The Pseudomonas cupin type-2 domain-containing protein sets a binder a mixed chemical problem. The site has a greasy, proline-rich patch that calls for nonpolar side chains, but basic residues, a tryptophan and exposed backbone polar groups lie close by. A binder must cover the first without leaving the others unanswered.

All of this is computed, not measured: the structures are predictions, and each variant is judged by how good its predicted interface looks.

Target: MKPSMLTPLFTALIALALQGCSNSASTVAIERKVLLQSSASWDSTPYTHYPYAEPQLSVLKLKIPANTQLPWHRHAMPNAAYVLSGELTIESKESGQVRRVKQGEAVAEMVNITHRGVTGEEPVELIVFYAGSEGIPLSE

Starting binder, a 72-residue minibinder: NLDFFNVEELLEVFGGPENILEMVEENYKGDKEVEEELEELEEGLEEAGDDKEAREEFVEEFEEFMEELAQQ

The two are predicted to dock like this:
């Protein structure tokens, strides 16, 4: 009586199939990363309060060309940005301070301080959130 | 160079024509032809004041100017 050589091979194939199933555990879990939590703008100027008028949230998506100096402006409400692609430089007019915001980073933007965005050799895409109010322009 | 924005979007995002005129002045400093055109635009904006129709007419003129700049 000769033992079957197929028995060890058949057992090995089952073991491989079971290992494959046991290795299919989910690699997806809830992941949390804080991108921004601040009571002050990027230059360390404290926020004071939200506007007292009726709330109106705004979320904008901006695409800024390369080699661009945007207009000097200011906001009357707390606001934040997240850079989707490229690198944005934010410049304060009065202090001359700058903040570089890279892809995947968020920034606490300035309130009632004149500033602008500047791009280098690459375009910038970003999301901007404004905690605003009805009848108050997003910029001035 | 603002080829990716139209003037209406710039006005909404950046607070009005005054801010955009200042931006153009800074980017074209030393260009006398552009500086003279900017002076004319600034005078037209001041004359329009808060008159809605006059401001709309100004925006059309400003858009033409911005288009000419983009082609340089």
């Amino acid at each position: 009586m000769k033992p079957s050589m197929l028995t060890p091979l058949f057992t090995a194939l089952i073991a491989l199939a079971l290992q494959g199933c046991s290795n299919s555990a989910s690699t997806v879990a809830i992941e949390r990363k804080v991108l921004l939590q601040s009571s002050a703008s990027w230059d360390s100027t404290p926020y004071t309060h939200y506007p007292y008028a009726e709330p109106q949230l705004s979320v904008l998506k901006l695409k800024i060309p390369a080699n661009t100096q945007l207009p000097w402006h200011r906001h009357a409400m707390p606001n934040a940005a997240y850079v989707l692609s490229g690198e944005l430089t934010i410049e304060s007019k009065e202090s001359g301070q700058v903040r570089r915001v890279k892809q995947g980073e968020a920034v606490a933007e300035m309130v009632n301080i004149t500033h602008r965005g500047v791009t280098g050799e690459e375009p910038v895409e970003l999301i901007v959130f404004y905690a605003g109010s009805e009848g108050i322009p997003l910029s001035e | 160079n603002l080829d990716f924005f139209n003037v209406e979007e710039l006005l909404e995002v950046f607070g009005g024509p005054e801010n955009i005129l200042e931006m153009v002045e800074e980017n074209y400093k030393g260009d006398k032809e552009v500086e003279e055109e900017l002076e004319e635009l600034e005078e037209g904006l001041e004359e329009a004041g808060d008159d809605k129709e006059a401001r709309e007419e100004f925006v059309e003129e400003f858009e033409e100017f911005m288009e000419e700049l983009a082609q340089q």

At the start, the binder's Phe5, Phe14 and Met23 cover the target's Leu70, with Phe14 and Met23 also on Pro71. On helix 2, Glu22 forms a salt bridge with the target's Lys93, and Glu26 forms one with Arg116.

## Variant 1

The substitutions are Leu11 to Met (helix 1), Glu26 to Asp (helix 2) and Glu43 to Lys (helix 3). Together they bring a large predicted gain, and all three are carried forward. Glu26 both paired with the target's Arg116 and hydrogen-bonded to its Trp72; Asp26 keeps only the salt bridge. The shorter acid still supplies the charge Arg116 needs, but that does not explain the gain. Positions 11 and 43 touch no target residue before or after, so the contacts leave the cause open.

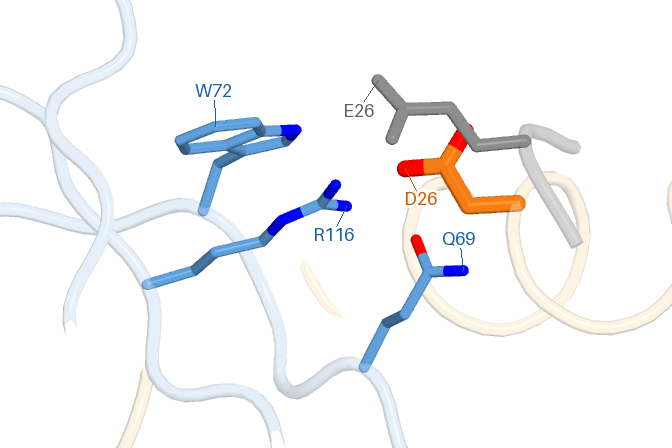
Glu26 to Asp near the target's Gln69, Trp72 and Arg116, with the old side chain gray, the new one orange and the target blue. In every panel, a dashed line is a polar contact in that particular model; the discussion ignores those that don't recur across predictions.

## Variant 2

Phe4, Phe14 and Ile20 all become Val, and Asn27 becomes His. The result is a large predicted loss, so the running best stands. Phe14 had covered the target's Leu70, Pro71 and His73, Ile20 had met Pro71, and Phe4 had met Thr68. The Asn27 side chain had hydrogen-bonded to the backbone of Gln69. The model no longer settles on a placement for the binder. A likely reason is lost nonpolar surface, since Val is smaller than Phe or Ile, though His27 may contribute.

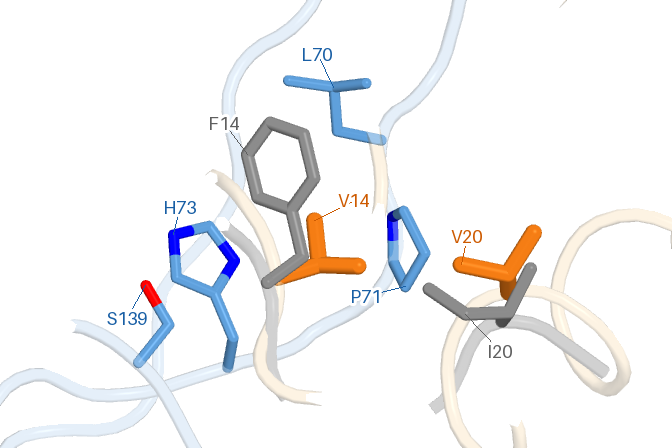
Phe14 to Val and Ile20 to Val beside the target's Leu70, Pro71, His73 and Ser139.

## Variant 3

Here Glu12 becomes Val on helix 1, while Ile20 to Met, Met23 to Phe and Asn27 to Asp fall on helix 2. This is again a large predicted loss, and nothing is kept. Met23 had rested against the target's Leu70 and Pro71, beside Ile20 on Pro71. The replacements at both positions are nonpolar, so greasiness alone does not seem to be enough. With no reliable placement, the contacts cannot say which substitution matters.

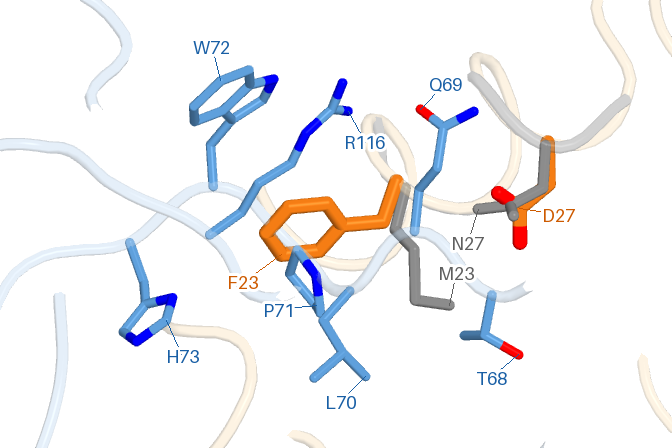
Met23 to Phe and Asn27 to Asp, laid onto the earlier design's pose, near the target's Gln69, Leu70, Pro71 and Trp72.

## Variant 4

Asn1 becomes Ser, Val13 becomes Thr and Gly16 becomes Pro. The trio gives a plain predicted gain and joins the running best. Ser1 now rests against the target's Lys63, which Asn1 only grazed. Thr13 gives up Leu60 but keeps Leu62, and its backbone still hydrogen-bonds to Ser139. Pro16, in the loop after helix 1, gains contact with Glu140 where Gly16 had none. These new contacts may help, but the three substitutions cannot be separated.

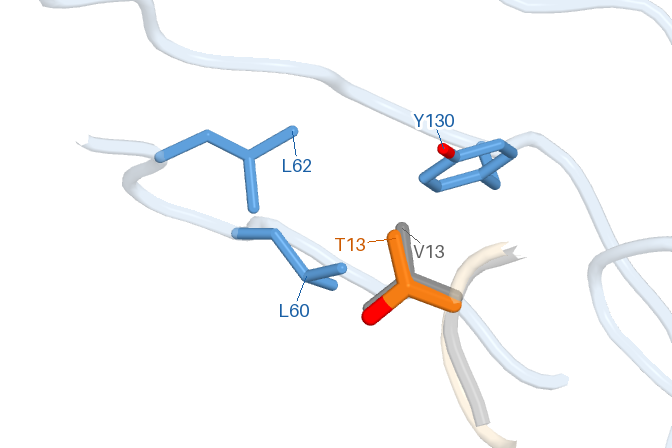
Val13 to Thr beside the target's Leu60, Leu62 and Tyr130.

## Variant 5

Three aromatic residues replace smaller or charged ones, Ser1 to Trp, Met23 to Tyr and Asp26 to Tyr, and Phe4 becomes Trp. The prediction is a large loss. Trp1 still meets the target's Lys63, Tyr23 still covers Leu70 and Pro71, and Trp4 even gains Pro65 and Leu70. Tyr26, however, trades the salt bridge with Arg116 for contact with Gln69. Losing that charge pair is a plausible cause, as Tyr is neutral; Ile20 and Asn27 also lose their contacts.

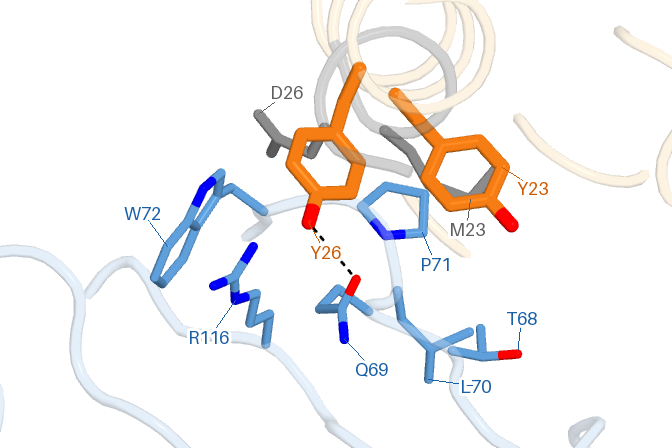
Met23 to Tyr and Asp26 to Tyr near the target's Gln69, Leu70, Pro71, Trp72 and Arg116.

## Variant 6

Asp3 to Tyr, Phe4 to Trp and Thr13 to Phe are tried together, for a large predicted loss. Phe13 regains the target's Leu60, holds Leu62 and keeps the backbone hydrogen bond to Ser139, so its own contacts look sound. Positions 3 and 4 touch nothing steadily before or after. Elsewhere, Ser1 leaves Lys63 and Asn27 leaves Gln69. Bulkier aromatic groups may disturb the fit, but the contacts do not settle it.

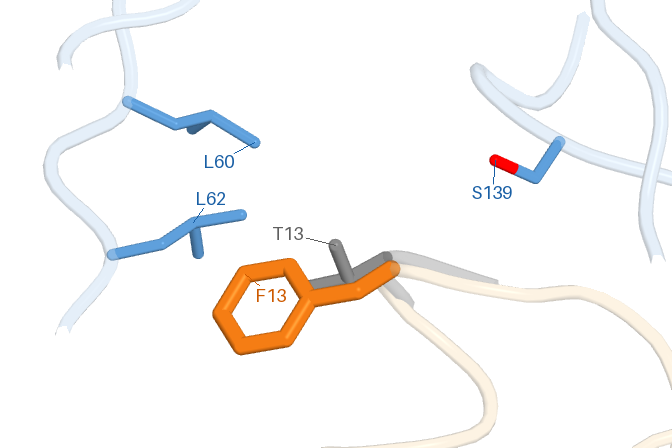
Thr13 to Phe beside the target's Leu60, Leu62 and Ser139.

## Variant 7

Phe4 becomes Tyr, and helix 2 takes Glu22 to His, Asp26 to Tyr and Asn27 to Ser. A large predicted loss follows. His22 loses both the salt bridge with the target's Lys93 and the contact with Trp72. Tyr26 shifts to Gln69, leaving Arg116 unpaired, and Ser27 no longer reaches Gln69. The likeliest reading is that removing two acids strips away the charge matching this basic part of the target needs.

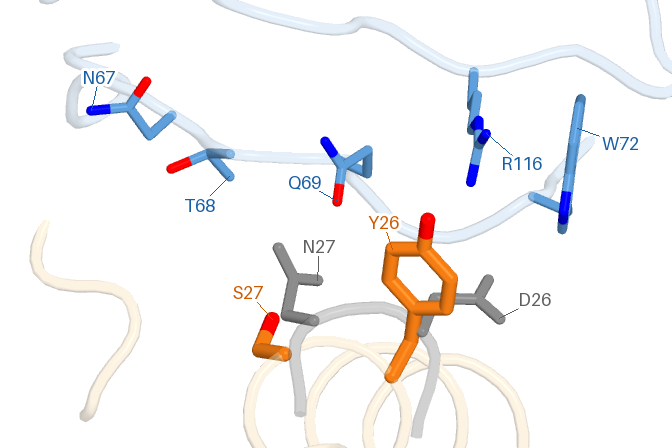
Asp26 to Tyr and Asn27 to Ser near the target's Thr68, Gln69, Trp72 and Arg116.

## Variant 8

Gly15 to Asp sits in the loop after helix 1; Ile20 to Ser, Glu22 to Asp and Met23 to Pro are on helix 2. The predicted loss is large, and the model finds no dependable placement. Ser20 is smaller and more polar than the Ile that met the target's Pro71, and proline is a poor fit inside a helix. Asp22 keeps the negative charge opposite Lys93, so charge alone does not rescue this combination.

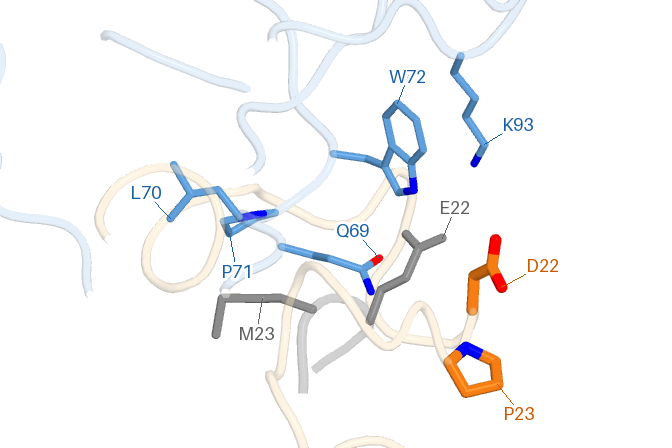
Met23 to Pro and Glu22 to Asp, laid onto the earlier design's pose, near the target's Leu70, Pro71, Trp72 and Lys93.

## Variant 9

The substitutions are Ser1 to Asp, Asp3 to Glu, Ile20 to Val and Asp26 to Leu, and they cost a large predicted loss. Leu26 only brushes the target's Gln69 and Arg116, and having no charge, it cannot replace the salt bridge. Val20 no longer reaches Pro71, and the unchanged Glu22 loses its pairing with Lys93. Asp1 leaves Lys63 for a slight touch on Pro65, despite a charge that should suit lysine.

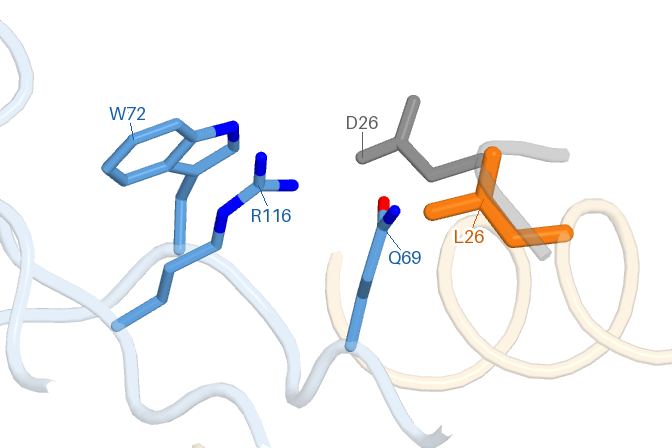
Asp26 to Leu near the target's Gln69, Trp72 and Arg116.

## Variant 10

Phe4 becomes Met and Phe5 becomes Tyr in the first loop, while Glu40 to Val and Glu42 to Lys lie on helix 3. The set earns a plain predicted gain, and all four are carried forward. Phe4 had no steady partner; Met4 now covers the target's Pro65, Thr68 and Leu70, perhaps because a nonpolar, non-aromatic chain suits this patch. Positions 5, 40 and 42 make no steady target contact. Asn27 loses its hold on Gln69, so that contact is evidently not essential.

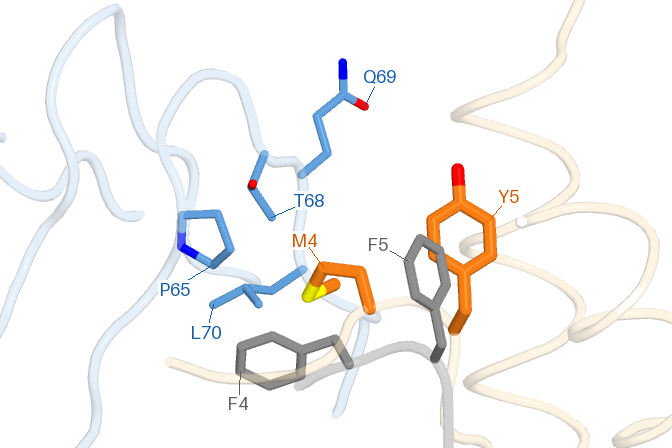
Phe4 to Met and Phe5 to Tyr, with the old binder laid onto the new pose, near the target's Pro65, Thr68, Gln69 and Leu70.

## Variant 11

Ser1 to Arg, Gly15 to Ala and Ile20 to Gln give a large predicted loss. In the running best, the Ser1 side chain hydrogen-bonds to the backbone of the target's Lys63, and Ile20 covers Pro71. Arg1 would bring positive charge towards a lysine, and Gln20 puts a polar group against proline. Either could contribute, but no settled placement remains to show it.

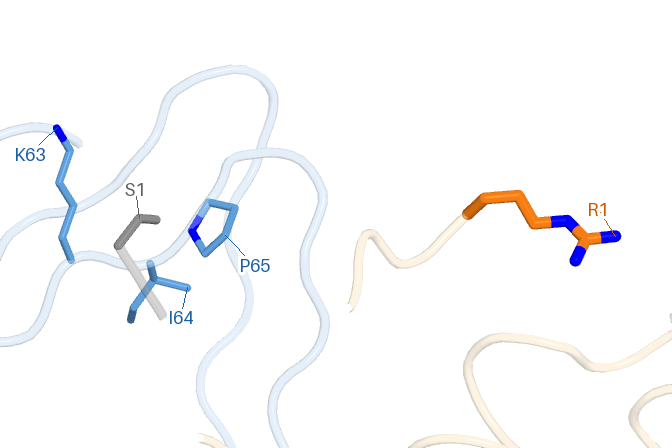
Ser1 to Arg, laid onto the earlier design's pose, near the target's Lys63, Ile64 and Pro65.

## Variant 12

Thr13 and Gly15 both become Asn, Glu22 becomes Gln and Asn27 becomes Arg. The outcome is a large predicted loss, with no trustworthy placement. Gln22 is close to Glu in size but neutral, so it cannot form the salt bridge with the target's Lys93. That is a reasonable suspect, although Thr13 had also met Leu62 and Gly15 had skimmed Ser139 and Glu140.

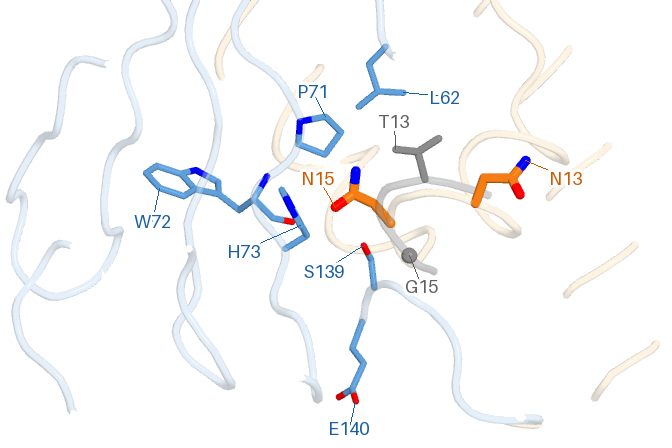
Thr13 to Asn and Gly15 to Asn, laid onto the earlier design's pose, near the target's Leu62, Ser139 and Glu140.

## Variant 13

Ser1 to Tyr, Gly15 to His and Glu22 to Trp bring another large predicted loss. Trp22 might seem suited to the target's Trp72, but it has no charge to offer Lys93. Each substitution also adds bulk, which may crowd the interface. The binder's position is again unresolved, so the share of each stays unknown.

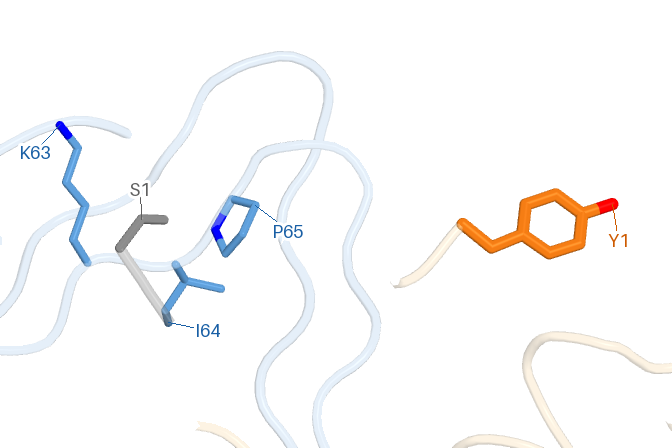
Ser1 to Tyr, laid onto the earlier design's pose, near the target's Lys63, Ile64 and Pro65.

## Variant 14

Asn19 becomes Ser on helix 2, and on helix 3 Val40 and Lys42 return to Glu. The prediction drops by a large loss. The Asn19 side chain had hydrogen-bonded to the backbone of the target's Trp72 and Glu140; the smaller Ser19 merely grazes Pro71 and Trp72. That shorter reach is a likely factor, but the helix 3 reversals, which touch no target residue, may matter too. Asn27 regains its hydrogen bond to Gln69 without rescuing the variant.

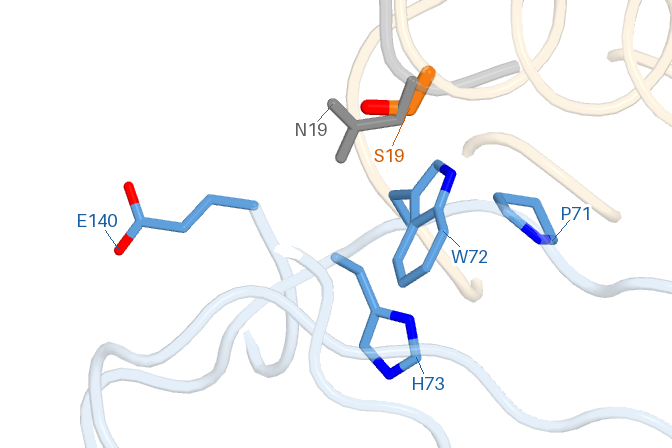
Asn19 to Ser near the target's Pro71, Trp72, His73 and Glu140.

## Variant 15

Met4 returns to Phe, Phe14 becomes Ala and Glu22 becomes Lys, for a large predicted loss. Phe4 touches the target's Pro65 and Thr68 only lightly. Ala14 keeps Pro71 but is too small to hold Leu70 and His73 as well. Lys22 has the same charge as Lys93, so attraction probably turns to repulsion. Contacts by Ser1 and Leu2 with Lys63 disappear as well.

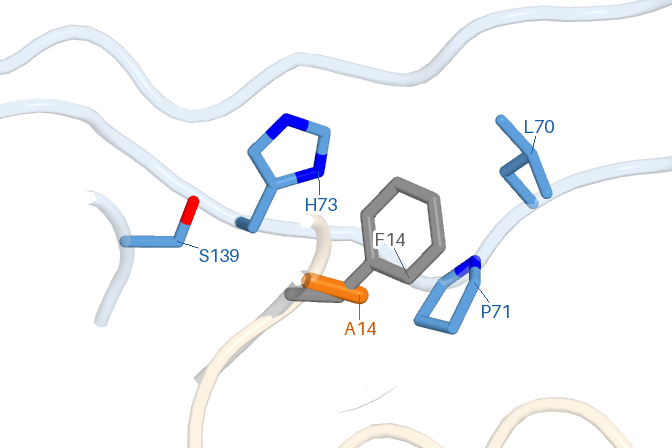
Phe14 to Ala beside the target's Leu70, Pro71, His73 and Ser139.

## Variant 16

Pro16 to Ser, Ile20 to Thr, Glu22 to Gln and Met23 to Ser end in a large predicted loss. Ile20 and Met23 had supplied nonpolar cover for the target's Pro71, with Met23 also on Leu70; their replacements are smaller and more polar. Gln22 again lacks the charge for Lys93. Both changes plausibly hurt, and the model offers no firm placement to weigh them.

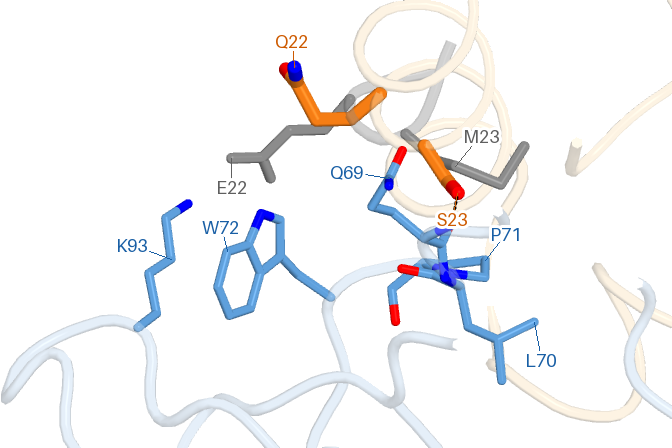
Met23 to Ser and Glu22 to Gln near the target's Leu70, Pro71, Trp72 and Lys93.

## The overall best

Variant 10 remains the best design, a large predicted gain over the start. It combines the substitutions of variants 1, 4 and 10.

Final binder: SLDMYNVEELMETFGPPENILEMVEDNYKGDKEVEEELEVLKKGLEEAGDDKEAREEFVEEFEEFMEELAQQ

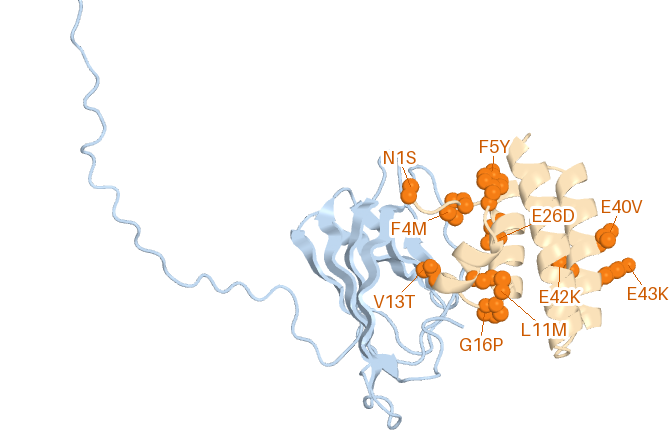
The whole final complex, with the target pale blue, the binder pale orange and the side chains that differ from the start shown as orange spheres.

## What this target wants from a binder

The predictions favor a nonpolar core on the target's Leu70 and Pro71: Phe at 14, Ile at 20 and Met at 23. Every replacement tried there accompanies a loss, even nonpolar ones, though always alongside other changes. Met at 4 extends this cover to Pro65; Val, Trp, Tyr and Phe there all appear in losing variants.

Around that core, they favor acids facing the basic residues: Glu22 for Lys93 and Asp26 for Arg116. Neutral or basic replacements are best avoided, and shortening Glu22 to Asp also came with a loss. Asn19 is worth keeping for its hydrogen bonds to the target's backbone.

At the edges, small Ser1 suits Lys63 better than the large or charged residues tried, and Thr13 and Pro16 belong to a winning set. Gly15 is best left alone, since every side chain added there came with a loss. Asn27's contact with Gln69 looks dispensable, though no replacement there has done well. Because substitutions were always made in groups, these are leanings, not proof for any single position.